Side-chain edits in a minibinder against a bacterial DUF4878 protein

The target is a bacterial DUF4878 domain-containing protein, and the sequence used here may represent one domain of it. Its site is a surface of helices and adjoining loops, where charged and nonpolar side chains lie close together.

Target sequence: MNSKFFGIAFLFSQLVFIPSCSQKRVDLNFVSHQCSDAEAVLKDFFKILETYDIRDSDTRNIISSFFESEEDRDLFIAKMTFEIRKKGAFYGNIVEYSILGSKFLPEQNRCDFEVAFVVRKKYPLGDVKIITYLSLFKRTEDGKWFIEKPDYIGDIEKRDERKFPDNIYY

Starting minibinder, 66 residues: SDFSYIFRFLEDVDLDDGRFLIILRVTAENGERYYLPLYNHDGEYRSELIPATENSTIEDVIDRFR

The predicted pose of the binder on its target:
Amino acid sequence: MNSKFFGIAFLFSQLVFIPSCSQKRVDLNFVSHQCSDAEAVLKDFFKILETYDIRDSDTRNIISSFFESEEDRDLFIAKMTFEIRKKGAFYGNIVEYSILGSKFLPEQNRCDFEVAFVVRKKYPLGDVKIITYLSLFKRTEDGKWFIEKPDYIGDIEKRDERKFPDNIYY
Amino acid sequence: SDFSYIFRFLEDVDLDDGRFLIILRVTAENGERYYLPLYNHDGEYRSELIPATENSTIEDVIDRFR
């Protein structure tokens, strides 16, 4: 009984750990050509978020097709919402995005992406640029690309601050 | 560790003083349910697992942070 409860708490702590050694970014200086189909899916996803606020319940239904399951979707929404809110953003829709780099991982049938997106802070504060890392995987049955659930939540700001003091958007 | 859990996003909550709270529901293999609040405290990310009993509500979880 104690070990089950303690193990559950430990698992959720790992969900939100700051894993310095689990950073999946490898040199993503260039966009991988093997990821062009995954990139198109990711662009469609971010285009939806230019209109629809990821925090809104109606948005959940609209973006469901980008995820293999509702669990994957809900974990991703939690990640995105946390990253947005840690930066003080007022809205959960994005102003703009850009894909900074990608890497194809053939053994996992996966594409890792580095993405920048801009969200608005509450007036009169300006906009803020967020760098995030996310992956898409290709389902073997039909070749469809889906957004992979995050490995972690809440770790991005420490990495972003280290990478983006010069890249704070004004 | 061999855990099988189902996660659902429940709420994104504004707290007084500009803090925020994100609440997930977690269901273990044995059917036990939990609330998982994610929050920022003094610039640090924190979370905790709270048993969801018949006598507890999501509002009870929110009230713990007010």

All structures and effects on binding are computed rather than measured, and reflect how a structure prediction model judges the interface.

At the start, the binder's first strand lies against the helical part of the site. Binder Phe9 rests on target Arg60, Asp74, Ile77 and Ala78, while binder Asp12 pairs with target Arg55 and Arg85. From the second strand, binder Phe20 and Ile22 meet target Phe82. Each design is made from the best one so far, called the parent, and is compared with it.

1. Leu49Thr is expected to leave affinity about the same. The leucine, on the binder's fourth strand, has no lasting contact, whereas threonine lies against target Phe164 and hydrogen-bonds to its backbone. The binder shifts, bringing its Ile22 onto target Ala78 and its Val26 onto target Phe164. A surface hydrogen bond must compete with water, which may be why the added contacts bring no clear benefit. The starting design remains the parent.

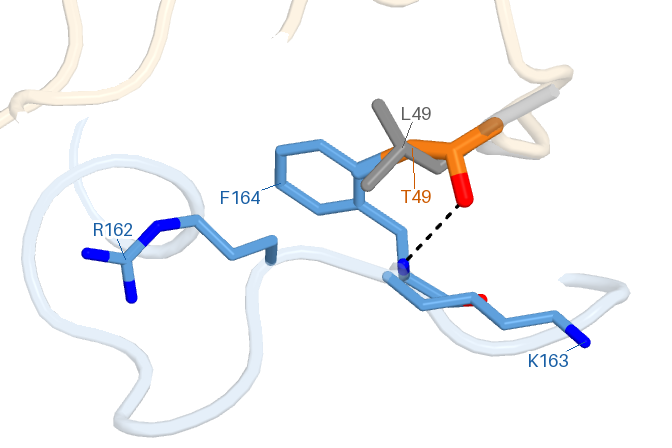
Leu49Thr near target Arg162, Lys163 and Phe164, with the old side chain gray, the new one orange and target residues blue. Dashes in these pictures mark polar contacts in a single prediction; the text goes by what most predictions agree on, which may be fewer bonds.

2. With Arg8Ser and Ser47Gly, the design is about as likely to bind as its parent, by the model. Binder Arg8 gives up a salt bridge with target Glu70, and the serine only grazes target Asp74. Position 47, previously free, now brushes target Phe164. In the shifted pose, new backbone hydrogen bonds from binder Phe9 to target Arg60 and binder Gly43 to target Lys86 may offset the loss. Neither edit is kept.

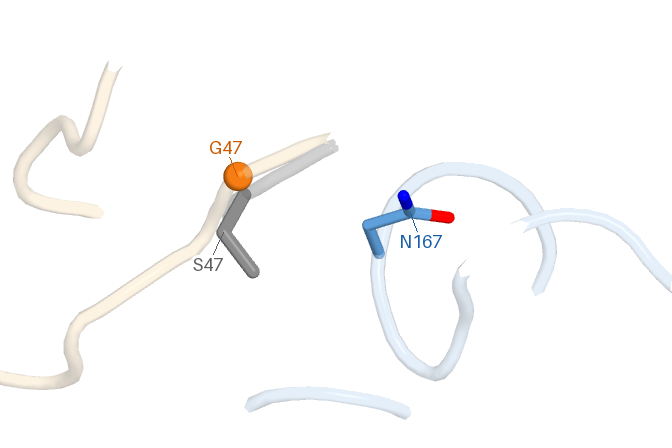
Ser47Gly, shown with target Asn167.

3. Ile22Val is expected to enhance affinity. On the second strand, isoleucine touches target Thr81 and Phe82; valine keeps these partners and adds target Ala78. The binder also resettles so that its Phe9 and Leu10 make backbone hydrogen bonds with target Arg60. Valine retains the branching that suits a strand but is one carbon smaller, which plausibly lets the sheet sit closer to the helix. This design becomes the parent.

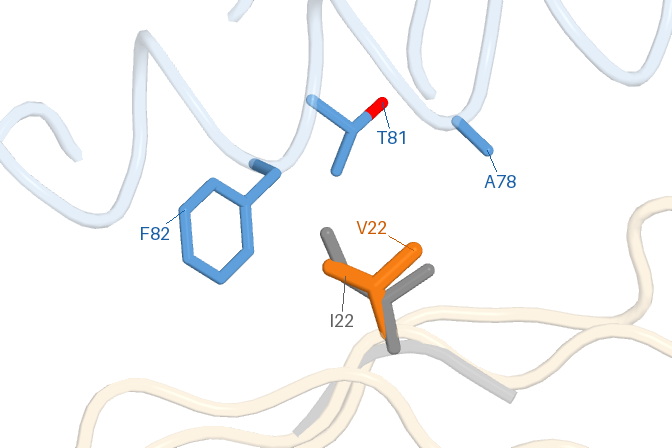
Ile22Val beside target Ala78, Thr81 and Phe82.

4. Asn40Leu makes little difference to predicted affinity. The third-strand asparagine leans on target Lys86, and leucine reaches target Phe82 as well, while a shift brings binder Tyr5 against target Ile168. Leucine is a reasonable neighbour for an aromatic ring, and the contacts do not explain why it gains nothing. The parent stands.

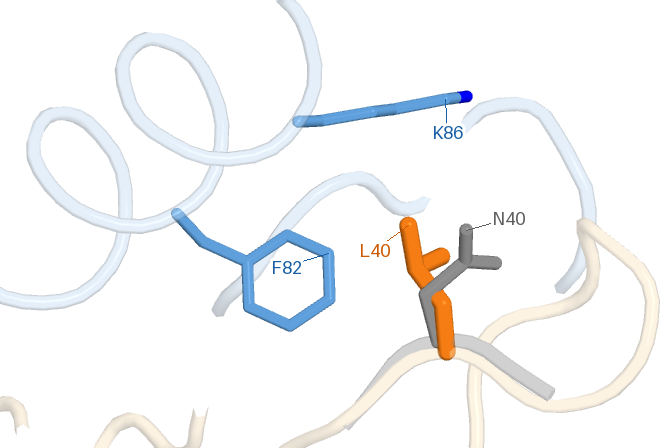
Asn40Leu beside target Phe82 and Lys86.

5. Phe3Tyr and Asp12Glu together make binding far less likely, by the model. In the parent, binder Phe3 sits in a loop with no regular partner, while binder Asp12 forms salt bridges with target Arg55 and Arg85 and touches target Thr81. The variant cannot be placed reliably on the target. Glutamate keeps the charge but extends it by a methylene group, possibly spoiling the fit between the arginines, although the edits are not separated here. Both are discarded.

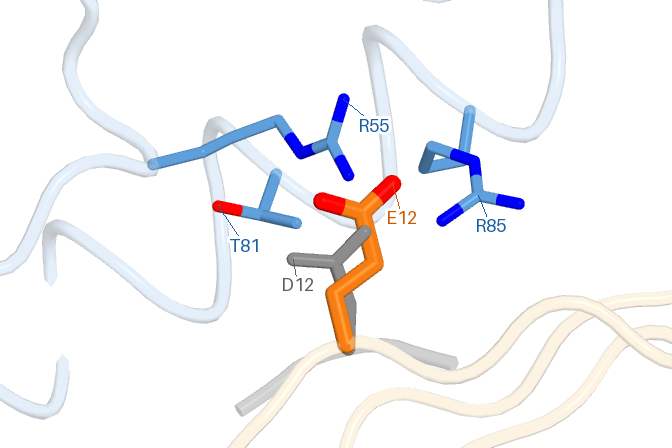
Asp12Glu, overlaid on the parent's pose, with target Arg55, Thr81 and Arg85.

6. The combination of Phe3Leu, Phe9His and Leu10Ile is expected to reduce affinity greatly. The parent's Phe9 nestles among target Arg60, Asp74, Ile77 and Ala78, its Leu10 makes a backbone hydrogen bond with target Arg60, and its Phe3 is unengaged. No dependable pose emerges for the variant. A smaller, more polar histidine probably covers the nonpolar patch poorly, but the other edits may contribute. The parent is retained.

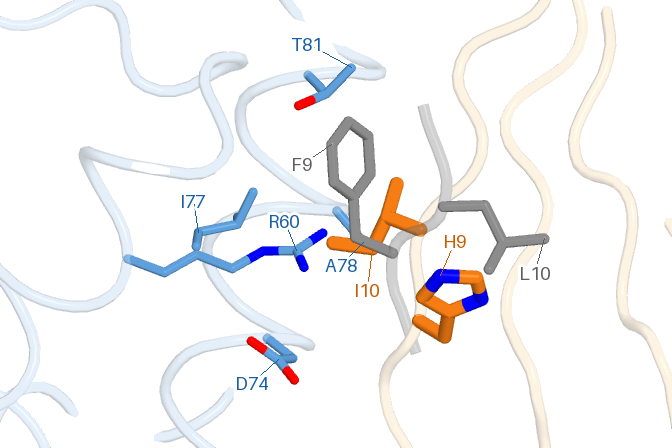
Phe9His and Leu10Ile with target Arg60, Asp74, Ile77, Ala78 and Thr81.

7. Asp12Glu paired with Asn40Met sharply lowers predicted affinity. The edits alter the binder's partner for target Arg55 and Arg85 and its contact with target Lys86, and the model finds no convincing arrangement for the new complex. Since design 5 shares Asp12Glu, and position 40 tolerates leucine in design 4, the longer acid is the likelier cause. Neither edit goes forward.

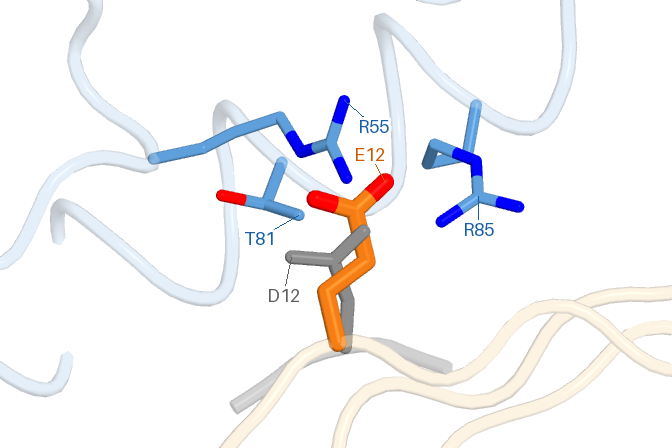
Asp12Glu among target Arg55, Thr81 and Arg85, with the variant superposed on the parent's pose.

8. With Phe3Tyr and Leu38Ile, the design is less likely to bind, by the model. The previously free position 3 now just reaches target Arg159. On the third strand, Leu38 rests on target Tyr152, but isoleucine meets target Phe82 instead. The binder moves, and its Tyr5 and Leu49 gain contact with target Phe164. Branching closer to the backbone may fit position 38 less well, though the contacts do not settle which edit is responsible. The parent is unchanged.

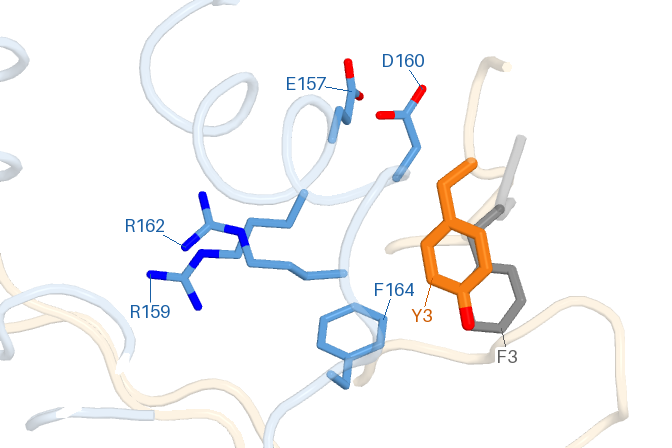
Phe3Tyr near target Glu157, Arg159, Asp160, Arg162 and Phe164.

9. Ile6Thr and Tyr45Asp are expected to enhance affinity greatly. Binder position 6 only skims target Glu71, before and after. On the fourth strand, Tyr45 lies against target Phe82, Tyr152 and Asp155, hydrogen-bonding to the last. In the shifted pose, aspartate still touches target Phe82 and forms a salt bridge with target Lys86. Placing a compact acid beside that lysine is the most evident explanation, although neither edit is tested alone. Both pass into the new parent.

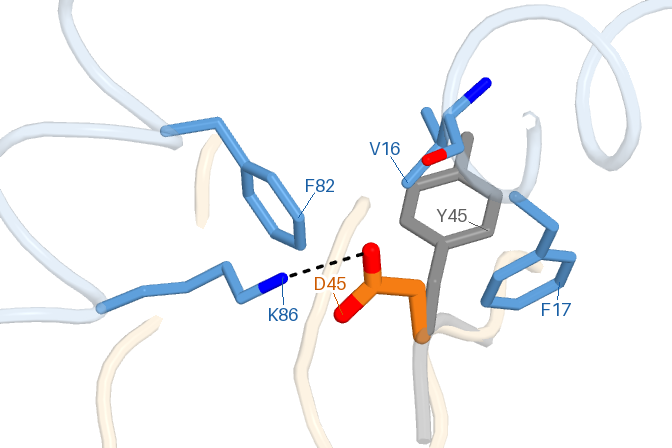
Tyr45Asp with target Val16, Phe17, Phe82 and Lys86.

10. Tyr39Asn, Glu44Ala and Asp45Glu leave the design much less likely to bind, by the model. Binder position 39 stays at the fringe of target Phe82, and position 44 acquires only a glancing contact with target Lys158. The larger change is at position 45, where glutamate leaves target Phe82 and Lys86 to pair with target Lys158. As the pose moves, binder Asp12 also loses its packing against target Arg55. This suggests that an acid's reach and partner matter as well as its charge. All three edits are dropped.

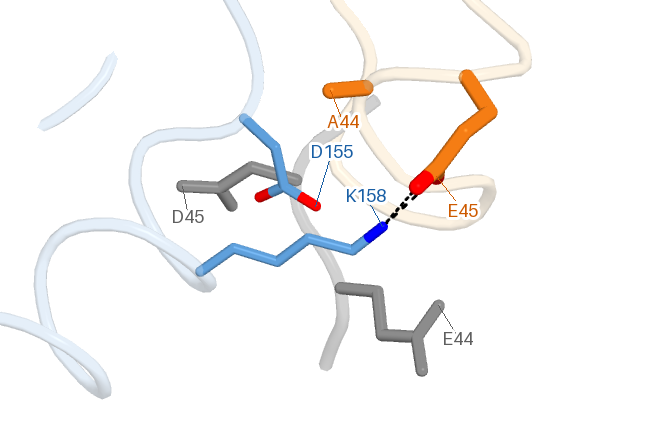
Asp45Glu and Glu44Ala near target Asp155 and Lys158.

11. Phe3Lys with Tyr5Met is expected to reduce affinity. Binder position 3 has no persistent contact in either form, and methionine, like the tyrosine it replaces, merely brushes target Glu71. The pose shifts and binder Thr6 settles against that glutamate. These small differences do not account for the result, and the parent stays.

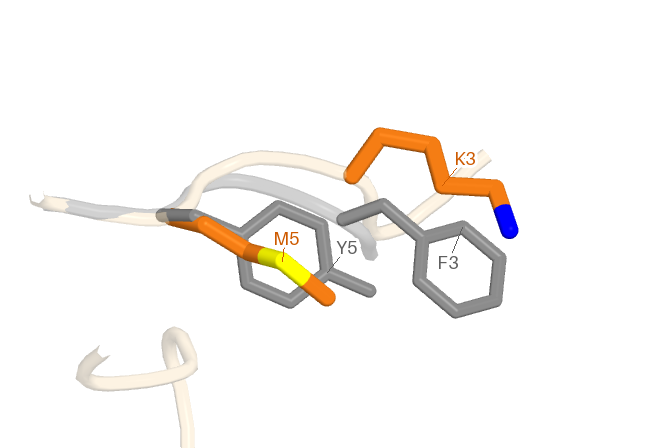
Tyr5Met and Phe3Lys, with no target residue near enough to draw.

12. Phe9Val, Leu24Asn and Asp45Ser bring a large fall in predicted affinity. In the parent, binder Phe9 and Leu24 both cover target Ala78, and binder Asp45 pairs with target Lys86. The edits respectively shrink an aromatic side chain, make a nonpolar one polar and remove a charge. Any of these could be costly, and the variant's placement is too uncertain to tell them apart. None is kept.

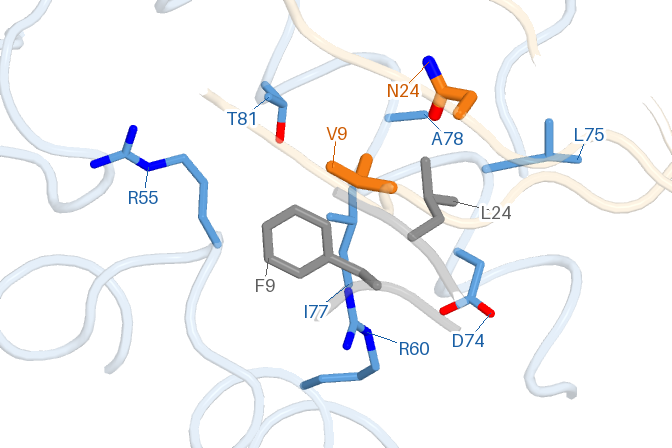
Phe9Val and Leu24Asn with target residues including Arg60, Asp74, Ile77 and Ala78.

13. With Tyr5Met, Phe7His and His41Glu, the design is more likely to bind, by the model. Binder His7 preserves the phenylalanine's packing on target Glu71 and Leu75 and its backbone hydrogen bond to Glu71, while adding hydrogen bonds to target Glu71 and Glu157. A ring that can donate hydrogen bonds seems well suited to this acidic neighbourhood. Binder position 5 moves from the edge of target Glu71 onto target Ile168, and position 41 remains unengaged. The shift also brings binder Ala28 and Tyr34 onto target Ile168, although binder Asp12 loses some packing against target Arg55. Tyr5Met also occurs in the less favoured design 11, so His7 is a plausible contributor, but the gain belongs to the set. All three edits enter the parent.

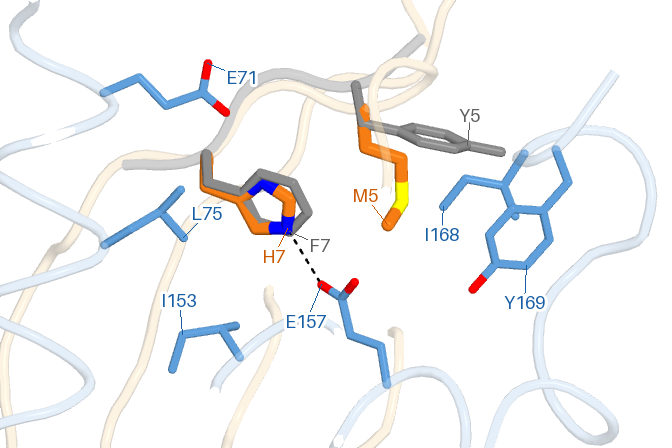
Phe7His and Tyr5Met with target Glu71, Leu75, Ile153, Glu157, Ile168 and Tyr169.

14. Phe9Asn is expected to reduce affinity severely. Phenylalanine lies against target Arg60, Asp74, Ile77 and Ala78, with backbone hydrogen bonds to Arg60 and Asp74; asparagine holds none of these contacts. The binder slips, and although its Leu10 finds target Ala78, its His7 loses hydrogen bonding to target Glu71 and its Met5 leaves target Ile168. This isolated edit suggests that the large nonpolar ring seats the whole first strand. The parent keeps Phe9.

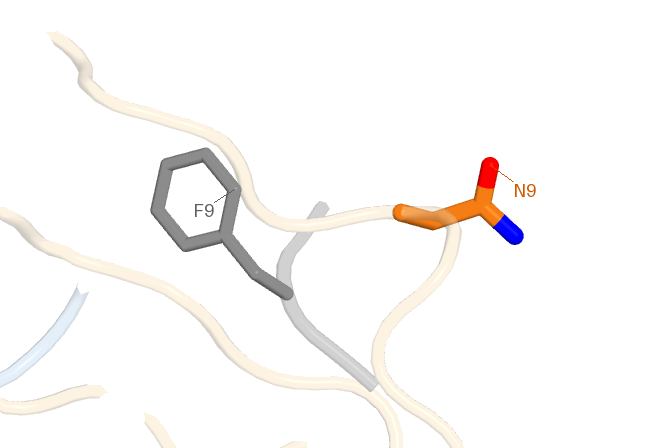
Phe9Asn, with the parent superposed on the new pose and no target residue within drawing range.

15. Asp12Leu makes the design far less likely to bind, by the model. Leucine can rest against target Arg85, but it cannot replace the aspartate's salt bridges with target Arg55 and Arg85, and contact with target Thr81 disappears. Further along the displaced strand, binder Arg8 parts from target Glu70 and binder His7 loses its hydrogen bond to target Glu157. Taken with the glutamate designs, this points to a need for both negative charge and short reach. The edit is discarded.

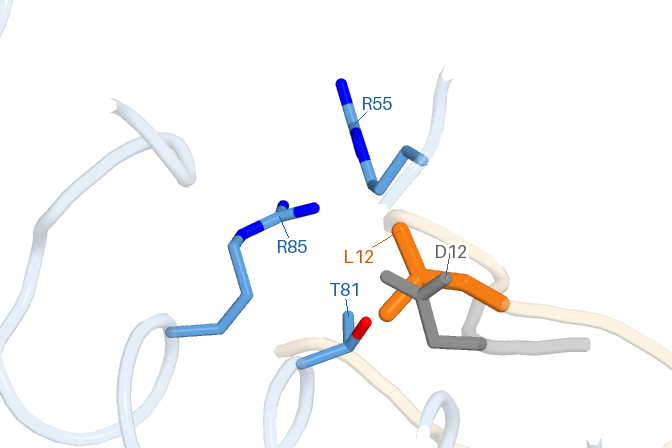
Asp12Leu beside target Arg55, Thr81 and Arg85.

16. For Phe20Lys, Ala28Met and Ser47Gly together, predicted affinity is much lower. The parent's Phe20 lies across target Phe82, Arg85 and Lys86, its Ala28 touches target Ile168, and its Ser47 makes a backbone hydrogen bond with target Asp160. The variant has no trustworthy pose. Lysine may be repelled by the basic target residues, methionine may crowd the loop, and glycine may loosen the strand. The parent is retained.

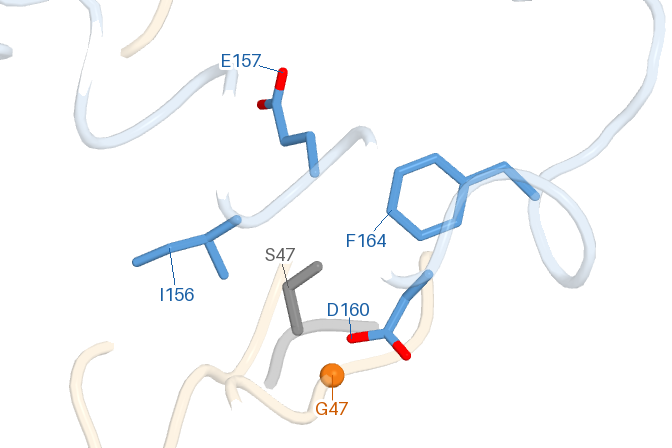
Ser47Gly, overlaid on the parent's pose, with target Ile156, Glu157, Asp160 and Phe164.

17. Val26Trp and Arg46Lys are expected to reduce affinity by a wide margin. Binder Val26 only grazes target Glu157 and Ile168, whereas tryptophan presses on target Glu71. Binder Arg46 forms a salt bridge with target Asp160, while lysine retains just a faint contact, with target Ile156. In the altered pose, binder His7 loses its hydrogen bonds to target Glu71 and binder Met5 leaves target Ile168. The bulky indole, the lost ion pair or both may be responsible. Neither edit is adopted.

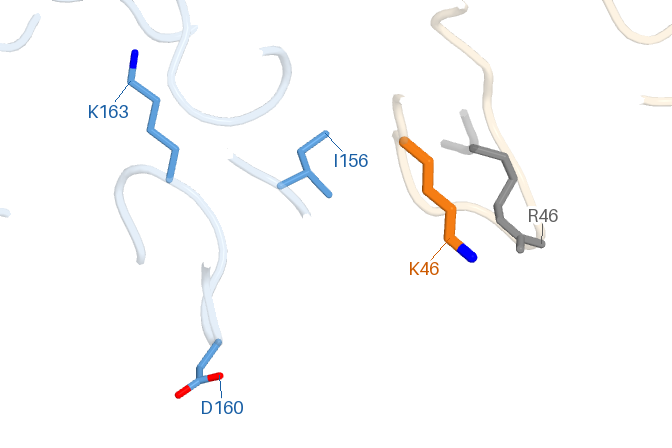
Arg46Lys near target Ile156, Asp160 and Lys163.

18. With Met5Arg, Phe9Asn and Ala28Gly, binding is much less likely, by the model. Binder positions 5 and 28 both lose their hold on target Ile168, and position 9 exchanges its seat on the helices for a marginal contact with target Asp74. The binder takes up a different pose. Design 14 indicates that Phe9Asn could suffice for this outcome, so the cost of the other edits is unknown. The parent stands.

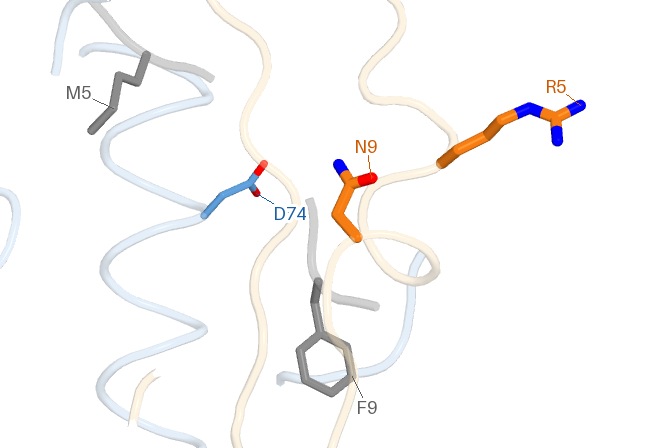
Phe9Asn and Met5Arg, shown with target Asp74.

The best design overall is design 13, which carries Tyr5Met, Ile6Thr, Phe7His, Ile22Val, His41Glu and Tyr45Asp. Its interface is predicted with confidence, and by the model it is far more likely to bind than the starting design.

Final sequence: SDFSMTHRFLEDVDLDDGRFLVILRVTAENGERYYLPLYNEDGEDRSELIPATENSTIEDVIDRFR

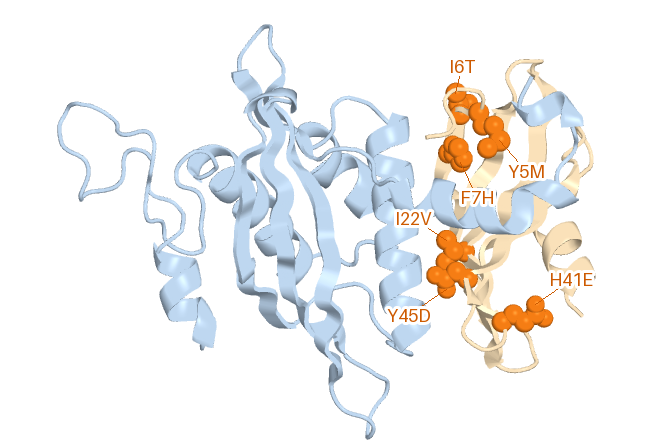
The final complex, with the target pale blue, the binder pale orange and side chains that differ from the start as orange spheres.

The predictions favour a binder whose first strand is firmly seated on the target's helices. The clearest preferences, each supported by an isolated edit, are a large nonpolar ring at binder position 9, against target Arg60, Asp74, Ile77 and Ala78, and aspartate at binder position 12, between target Arg55 and Arg85. Alongside them, a compact valine at binder position 22 fits target Ala78, Thr81 and Phe82, with binder Phe20 and Leu24 completing the nonpolar face.

Evidence for the rim comes from combined edits and is less certain. There the predictions favour a short acid at binder position 45 for target Lys86, a hydrogen-bonding ring at position 7 for target Glu71 and Glu157, arginine at position 46 for target Asp160, and nonpolar side chains at positions 5 and 28 for target Ile168. They argue against small or polar residues at binder position 9 and loss of charge at 12, and more tentatively against positive charge at 20 or bulk at 26. Even a conservative exchange deserves caution, since every design with glutamate in place of binder Asp12 or Asp45 is predicted to bind far more weakly than its parent.